The surface that this antibody Fv covers on KhpA, a bacterial RNA-binding protein, is a set of strands and their adjoining loops, with a helix at one edge. It mixes exposed hydrophobic side chains with acidic and basic ones.

Target sequence: MHEDQQFLETLVKALVDHPEVVKTNRTVDEMGVLLTLDVHAEDMGKIIGRSGNTAKAIRTLLRVVGMKHDARVNLKINEPEGGRVSRDMEASMEPNGNDVPNEPKSLDQAIDDLKI

Starting design: VH: QVQLVQSGAEVKKPGASVKVSCKGSGYTFTDHWMHWVRQAPGQRLEWIGEIWPNSGYIKYNQKFKGRVTLTVDISASTAYMELSSLRSEDTAVYYCARSAAAMVIDIWGQGTLVTVSS VL: DVVMTQSPLSLPVTPGEPASISCRSSQSLDAIIQENPLNWYLQKPGQSPQLLIYGTSNRFSGVPDRFSGSGSGTDFTLKISRVEAEDVGVYYCMQNGYSPNTFGQGTKVEIK

Folding the sequences together gives this model.
């Protein structure tokens, strides 16, 4: 297994509750390396993180690993179980910040994004 | 050589459905995302969605949500796009296209003209 | 959706002369899922689009070196150092850093 793919698997398995179903696929072409990541549905929020920050961090680390080998490493995170995001979740997540309730509730506005 | 070959032109009435096929050859079908893009006469290219043939994961442009269905038949190395409840403004050339490692579309099918008229 | 705006929309050129096409995004494309998720396509008359430039500045395989791309943030440019007759068609920028992927309205390059 290539270093970039092994690093991703090791990192993700450490972050999730269901490491046994973590899978990666690696493809290479003139544009670099694509790592495709599948995780358990219950773990998706752990991998994405608040405002996507965990996913961004993972991508940053993979970029550094790729630079060791003069390779561009790209990450695609698949959604589990038929590959569809619920309409409610998709609508609330795009663009960033759509997780905030639109009601005038006094959910005082230190709302951390909730994992789904 | 890498090639995407689409089904032939279709003429449909409003309210009908259309299903366009796209056969990939010259590469490992399950290693690349398949995208669908359309171009109405005189309009810009419009991304419809993407499907990961390996798992069947799909992401749709929200504009088409509820009317479009993407599927694959891995054994035939073929992707399908079905668009329902057709309107005259759906008249367009529909392209399948695969993406490369950067998630950038690098190979396009020849296009399928779908004409919706009464 | 990220709106991509091209300028000019029509670009008559004389063969042998340089050409430049601008593309502006409605929000910054920096440091999203990949470096510089801005790409350029050419659609020749009666053909499917073909990739020219990916990642802002990388020429795709088989693309002549008279094509170059540059830019960052919200402002991107495609340049053709010396236009040839075979370069006529509609040029599109496309971003793939935010979903949905979006294209510019196109720049029609034609011989005057």
């Amino acid at each position: 297994m290539h270093e970039d793919q092994q690093f991703l698997e090791t990192l993700v398995k450490a972050l999730v509750d269901h490491p046994e179903v973590v899978k990666t696929n690696r493809t290479v072409d003139e544009m670099g390396v694509l790592l495709t990541l599948d995780v358990h549905a219950e773990d998706m929020g752990k991998i994405i993180g608040r405002s996507g920050n965990t996913a961004k961090a993972i991508r940053t680390l993979l970029r550094v690993v790729g630079m060791k080998h003069d390779a561009r490493v790209n990450l695609k995170i698949n959604e589990p179980e038929g590959g569809r995001v619920s309409r409610d979740m998709e609508a609330s997540m795009e663009p960033n910040g759509n997780d905030v309730p639109n009601e005038p509730k006094s959910l005082d506005q230190a709302i951390d994004d909730l994992k789904i | 050589q890498v090639q995407l070959v689409q089904s032939g032109a279709e003429v449909k009435k409003p309210g009908a459905s259309v299903k366009v096929s796209c056969k990939g050859s010259g590469y490992t079908f399950t290693d690349h995302w398949m995208h669908w893009v359309r171009q109405a006469p005189g309009q810009r290219l419009e991304w419809i969605g993407e499907i990961w043939p390996n798992s069947g994961y799909i992401k749709y442009n929200q504009k088409f949500k509820g009317r479009v269905t993407l599927t694959v038949d891995i054994s035939a190395s073929t992707a399908y796009m079905e668009l329902s409840s057709l309107r005259s403004e759906d008249t367009a050339v529909y392209y399948c296209a695969r993406s490369a490692a950067a998630m950038v579309i690098d190979i396009w099918g020849q296009g399928t003209l779908v004409t919706v008229s009464s | 959706d990220v709106v991509m705006t091209q300028s000019p929309l029509s670009l008559p050129v004389t063969p042998g002369e340089p050409a430049s096409i601008s593309c502006r995004s409605s929000q910054s494309l920096d440091a999203i899922i990949q470096e510089n998720p801005l790409n350029w396509y050419l659609q020749k008359p009666g053909q499917s689009p073909q990739l020219l430039i990916y990642g802002t500045s990388n020429r795709f395989s088989g693309v002549p070196d008279r094509f170059s791309g540059s830019g960052s943030g919200t402002d991107f440019t495609l340049k053709i150092s010396r236009v040839e007759a075979e370069d006529v068609g509609v040029y599109y920028c496309m971003q793939n850093g935010y979903s949905p992927n979006t294209f510019g309205q196109g720049t029609k390059v034609e011989i005057k």

All structures and effects described here are computed, and none has been checked by experiment. Numbering runs sequentially along each chain, and binder residues are marked heavy or light. Each design adds a mutation to the reference, the best design so far, which is initially the starting one.

What does light Y54R do, given that this framework tyrosine hydrogen-bonds to the backbone of target E30 and rests against target M31?

Result: The predicted effect is negative, and the reference stands. The variant cannot be placed reliably on the target, so its contacts are unknown. Arginine might seem suited to an acidic loop, but it probably covers the methionine less well than a flat ring does.

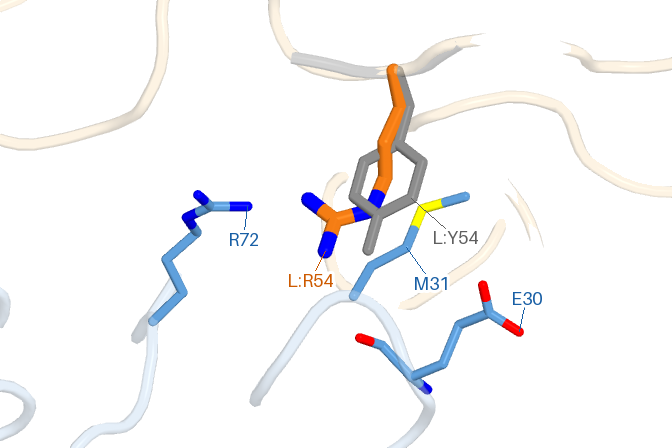
Light Y54R laid onto the reference pose near target E30, M31 and R72, with the old side chain gray, the new one orange and target residues blue. Only one of the repeated predictions is pictured each time, with dashes for its possible hydrogen bonds; a bond that most other predictions lack is treated as absent in the text.

Light I32, in CDR-L1, has no consistent contact with the target. How does light I32S fare?

Result: The mutation is computed to be favorable and enters the reference. The serine only grazes target K56, but the binder shifts and neighboring light I33 settles against that lysine. The benefit may come from repositioning the loop more than from the serine's own contact.

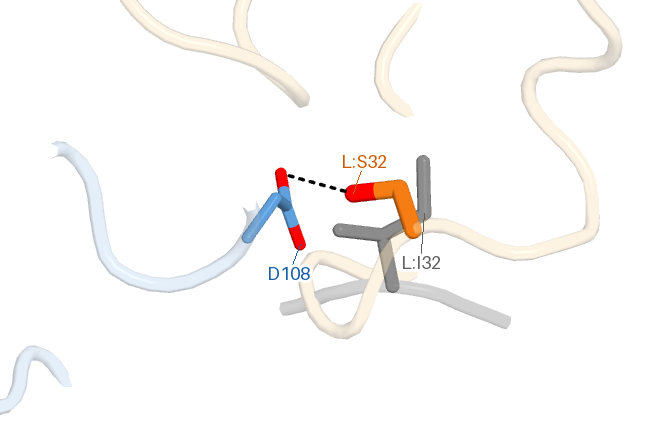
Light I32S, shown with target D108.

Heavy W33, in CDR-H1, lies against target K76 and N78. What follows from heavy W33D?

Result: It is predicted to be tolerated, with no real change, so the reference keeps tryptophan. The aspartate finds no lasting partner, while heavy W52 picks up contacts with target L34 and K76 in a shifted pose. One tryptophan may be compensating for the loss of the other.

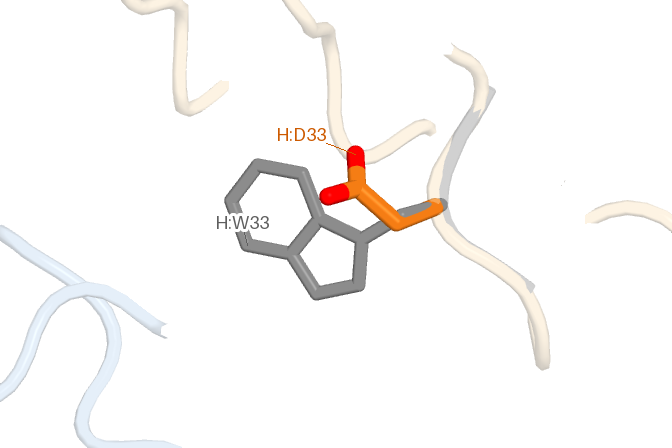
Heavy W33D, with no target residue near enough to be drawn.

In CDR-H3, heavy M103 touches the target's strand residues L34, L75 and K76. What is the effect of heavy M103N?

Result: This mutation is predicted to strengthen binding and is carried forward. The asparagine stays against target K76 and adds a hydrogen bond to it. As the pose adjusts, the backbone of light D30 bonds to target K56, and light I33 leaves that lysine for target I48 and I77. A polar partner for target K76 plausibly helps, though the new light-chain contacts may contribute too.

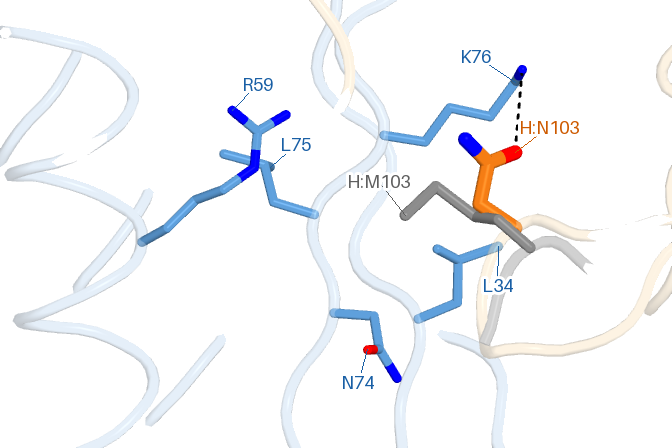
Heavy M103N among target L34, R59, N74, L75 and K76.

Heavy E50, in CDR-H2, forms a salt bridge with target K76. What happens with heavy E50Q, which keeps the shape and removes the charge?

Result: The change is predicted to be severely damaging, and glutamate stays. No dependable pose emerges for this design. Because the two side chains are so alike in size, the likeliest explanation is that target K76 needs a negative partner here.

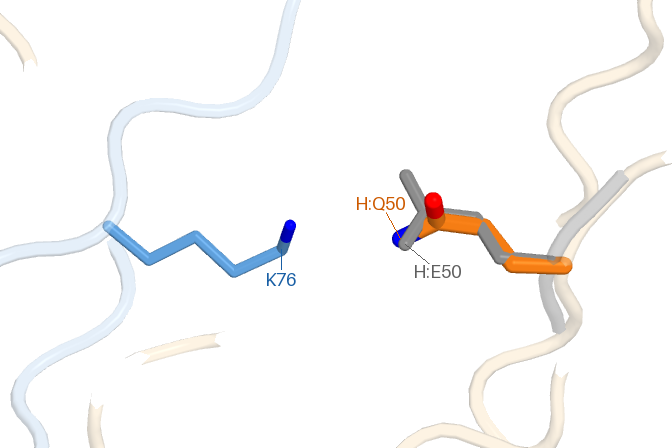
Heavy E50Q laid onto the reference pose beside target K76.

How does heavy W52L compare with the reference, where this CDR-H2 tryptophan leans on target N25 and T27?

Result: The predicted effect is strongly positive, making this design the reference. Leucine touches only target N25, and the binder moves. The backbone of heavy D31 now hydrogen-bonds to target T27 instead of simply touching it, heavy H32 meets the same threonine, and heavy W33 bonds to target T36. Heavy A101 and V104 lose contact with target M31. The smaller side chain probably lets CDR-H1 sit more snugly on the strands.

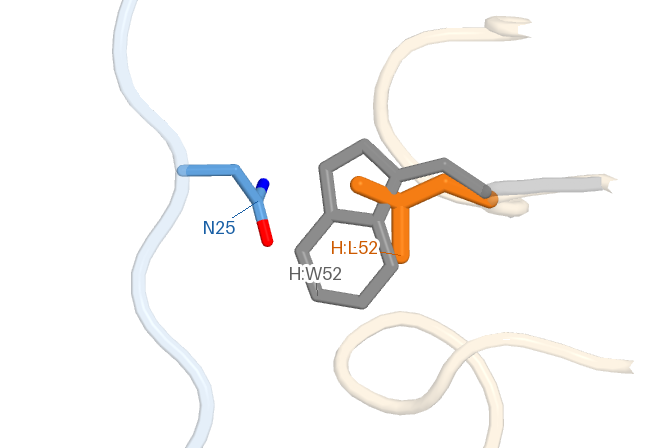
Heavy W52L next to target N25.

Heavy R98, in CDR-H3, makes a salt bridge with target D29. What does reversing its charge with heavy R98D do?

Result: The reversal is computed to be highly unfavorable and is not kept. The aspartate holds no stable contact with the target. Heavy D106 moves away from the like charge of target E30, but that relief appears minor beside losing a salt bridge and presenting another acid to an acidic loop.

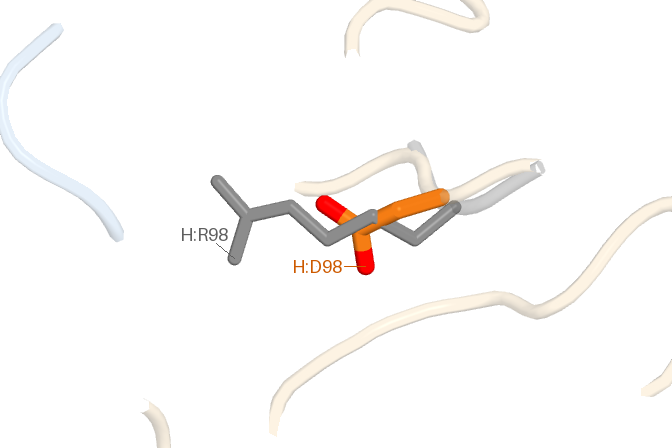
Heavy R98D, with no target residue within drawing range.

Light Q34, in CDR-L1, lies along target K76 and hydrogen-bonds to the backbone of target I77. What comes of light Q34T?

Result: Binding is predicted to weaken greatly, so glutamine remains. The threonine merely brushes target R59. In the altered pose, light E35 gains a salt bridge with target R63, while heavy R98 loses its bridge to target D29. Threonine is probably too short to reach the backbone that glutamine holds.

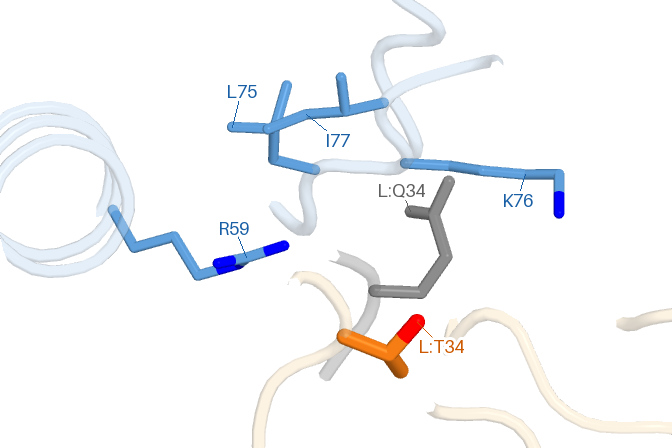
Light Q34T with target R59, L75, K76 and I77.

Heavy Y57, in CDR-H2, contacts target N78 and hydrogen-bonds to the backbone of target E79. What is the effect of removing its hydroxyl with heavy Y57F?

Result: The predicted effect is about neutral, and the reference is unchanged. The phenylalanine rests on target D38 instead, and light E35 pairs with target R63 as the binder shifts. The hydroxyl's bond seems either dispensable or offset by these new contacts.

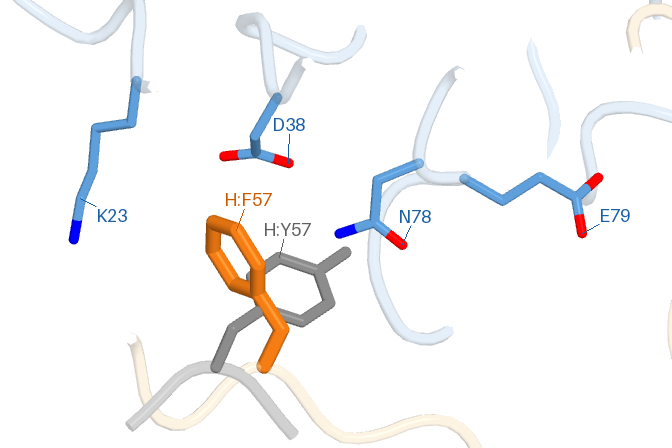
Heavy Y57F with target K23, D38, N78 and E79.

Heavy S99, in CDR-H3, makes no regular contact with the target. How does heavy S99L turn out?

Result: It is predicted to be advantageous and joins the reference. Leucine reaches target K76, although the accompanying shift separates heavy N103 from target L34 and light Q34 from target K76. Lysine has a long hydrocarbon stem beneath its charge, and covering that stem may explain the gain.

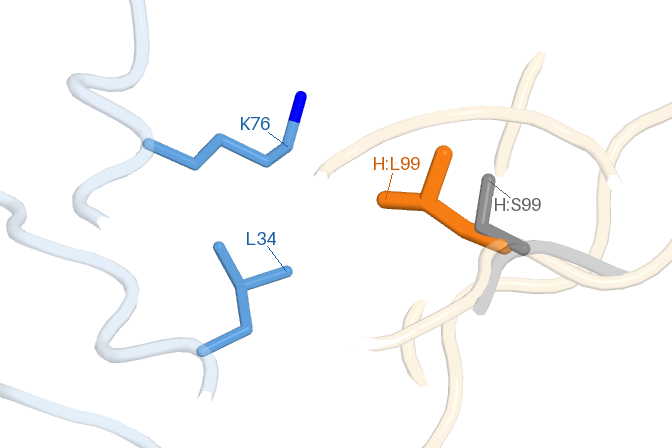
Heavy S99L beside target L34 and K76.

In the current reference, heavy Y57 sits against target D38. What does the larger ring of heavy Y57W do?

Result: The mutation is computed to be favorable, and this design becomes the reference. Tryptophan spreads across target K23, T24, N25, T36 and D38. In the new pose, heavy K59 touches target E79 and bonds to its backbone, and heavy K65 in the framework forms a salt bridge with target E81. The broad ring likely suits the open face of the strands, with possible help from these lysines.

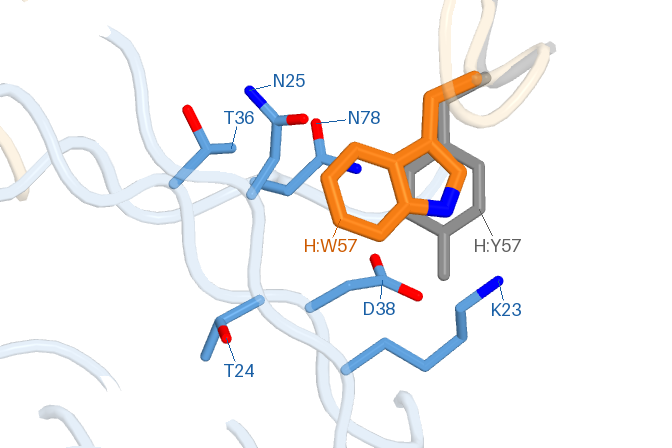
Heavy Y57W with target K23, T24, N25, T36, D38 and N78.

Heavy A101, in CDR-H3, nestles against target M31, G32 and V33, while its backbone hydrogen-bonds to target D29 and N74. What follows from heavy A101R?

Result: The predicted effect is strongly negative, and alanine is retained. Arginine contacts target D29, M31 and G32, with a salt bridge to the aspartate and a bond to the methionine's backbone. Light E35 also gains contacts with target N74 and L75. However, the original backbone bonds vanish, heavy R98 loses its bridge to target D29, and heavy A102 leaves target M31. The long side chain appears to pry the loop out of its seat.

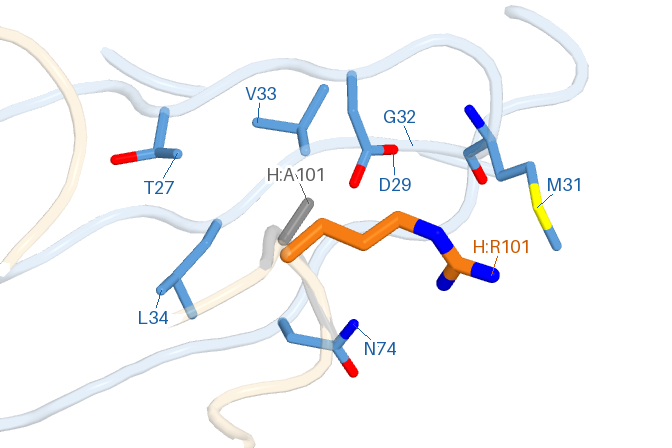
Heavy A101R amid target T27, D29, M31, G32, V33, L34 and N74.

What happens with heavy W57N, which puts a small amide in place of the ring spanning target K23, T24, N25, T36 and D38?

Result: This is predicted to weaken binding, so tryptophan stays. Asparagine scarcely reaches target D38. As the binder moves, heavy W33 parts from target K76 and N78, and heavy K59 no longer rests on target E79. The amide presumably offers too little surface to hold this side of the interface in place.

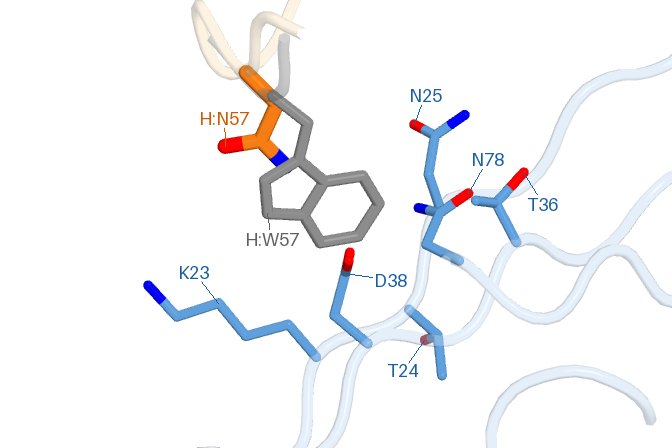
Heavy W57N with target K23, T24, N25, T36, D38 and N78.

Heavy A101M places a long, uncharged side chain where alanine meets target M31, G32 and V33. How does this design fare?

Result: It is computed to be very unfavorable and is set aside. The backbone bonds to target D29 and N74 survive, but methionine lies against target T27, V28, D29 and L34. Heavy D31 trades its backbone bond to target N25 for contact with target T27, heavy H32 leaves that threonine, and heavy W33 loses its bond to target T36. Taken with the arginine variant, this suggests that bulk is the problem, whatever the charge.

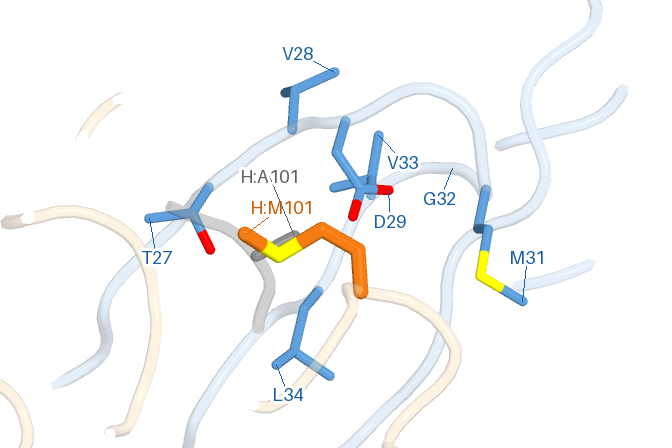
Heavy A101M amid target T27, V28, D29, M31, G32, V33 and L34.

Heavy D106, in CDR-H3, sits near the like charges of target D29 and E30. What does heavy D106K do?

Result: The swap is predicted to be tolerated without a clear gain, and the reference keeps aspartate. Lysine forms a salt bridge with target E30 in a shifted pose. Turning repulsion into attraction would ordinarily be expected to help, so the contacts do not explain this outcome.

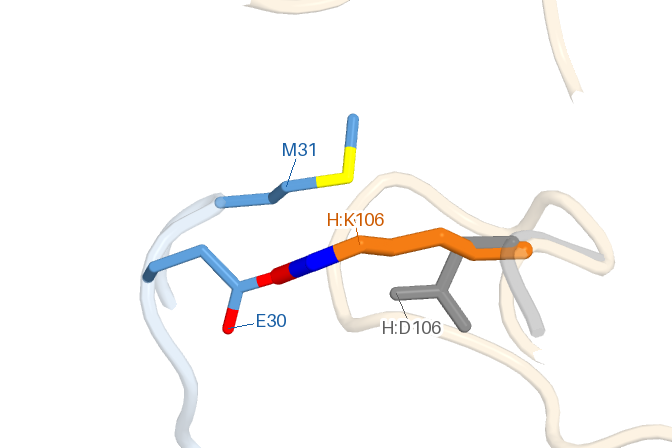
Heavy D106K near target E30 and M31.

What is the effect of heavy W57K, which substitutes a flexible, positive side chain for the ring lying over target K23, T24, N25, T36 and D38?

Result: The mutation is predicted to be damaging and is not adopted. Lysine makes a salt bridge with target D38, and heavy R98 gains one with target E30, but the ring's wide contact is gone and heavy K59 stops leaning on target E79. Charge pairing apparently cannot replace broad coverage of these strands.

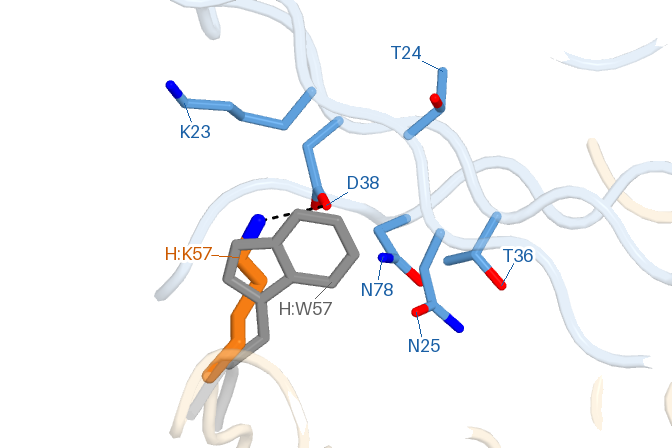
Heavy W57K with target K23, T24, N25, T36, D38 and N78.

The best design overall combines heavy W52L+Y57W+S99L+M103N with light I32S. Its interface is modelled with confidence, and it is computed to be far more favorable than the start.

Final design: VH: QVQLVQSGAEVKKPGASVKVSCKGSGYTFTDHWMHWVRQAPGQRLEWIGEILPNSGWIKYNQKFKGRVTLTVDISASTAYMELSSLRSEDTAVYYCARLAAANVIDIWGQGTLVTVSS VL: DVVMTQSPLSLPVTPGEPASISCRSSQSLDASIQENPLNWYLQKPGQSPQLLIYGTSNRFSGVPDRFSGSGSGTDFTLKISRVEAEDVGVYYCMQNGYSPNTFGQGTKVEIK

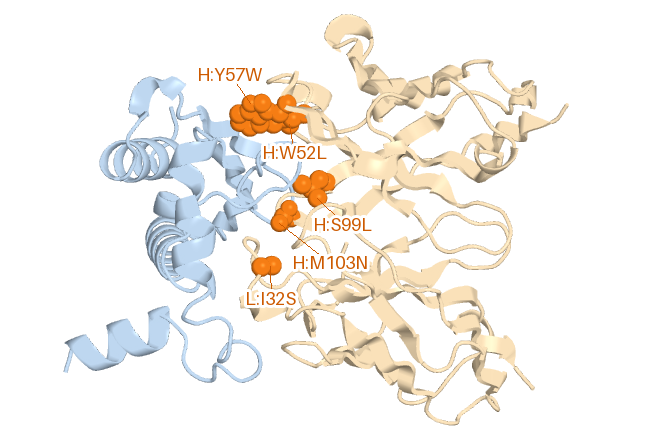
The whole final complex, with the target pale blue, the binder pale orange and the side chains that differ from the start as orange spheres.

The predictions favor a binder that surrounds target K76, with a negative charge at heavy 50 and with leucine at heavy 99 and asparagine at heavy 103 alongside. On the target's strands, they favor a broad tryptophan at heavy 57 but the smaller leucine at heavy 52. At the target loop from D29 to G32, they favor arginine at heavy 98 for the salt bridge, a compact alanine at heavy 101 that lets the backbone bond closely, and tyrosine at light 54 against target M31. In CDR-L1, they prefer a small polar serine at light 32 and a glutamine at light 34 long enough to reach the backbone of target I77.

The same predictions argue against bulk at heavy 101, neutralizing heavy E50, reversing the charge of heavy R98, shortening light Q34, and giving up the aromatic rings at heavy 57 and light 54. A new salt bridge alone is a poor guide on this surface: those introduced at heavy 57, 101 and 106 bring no predicted improvement.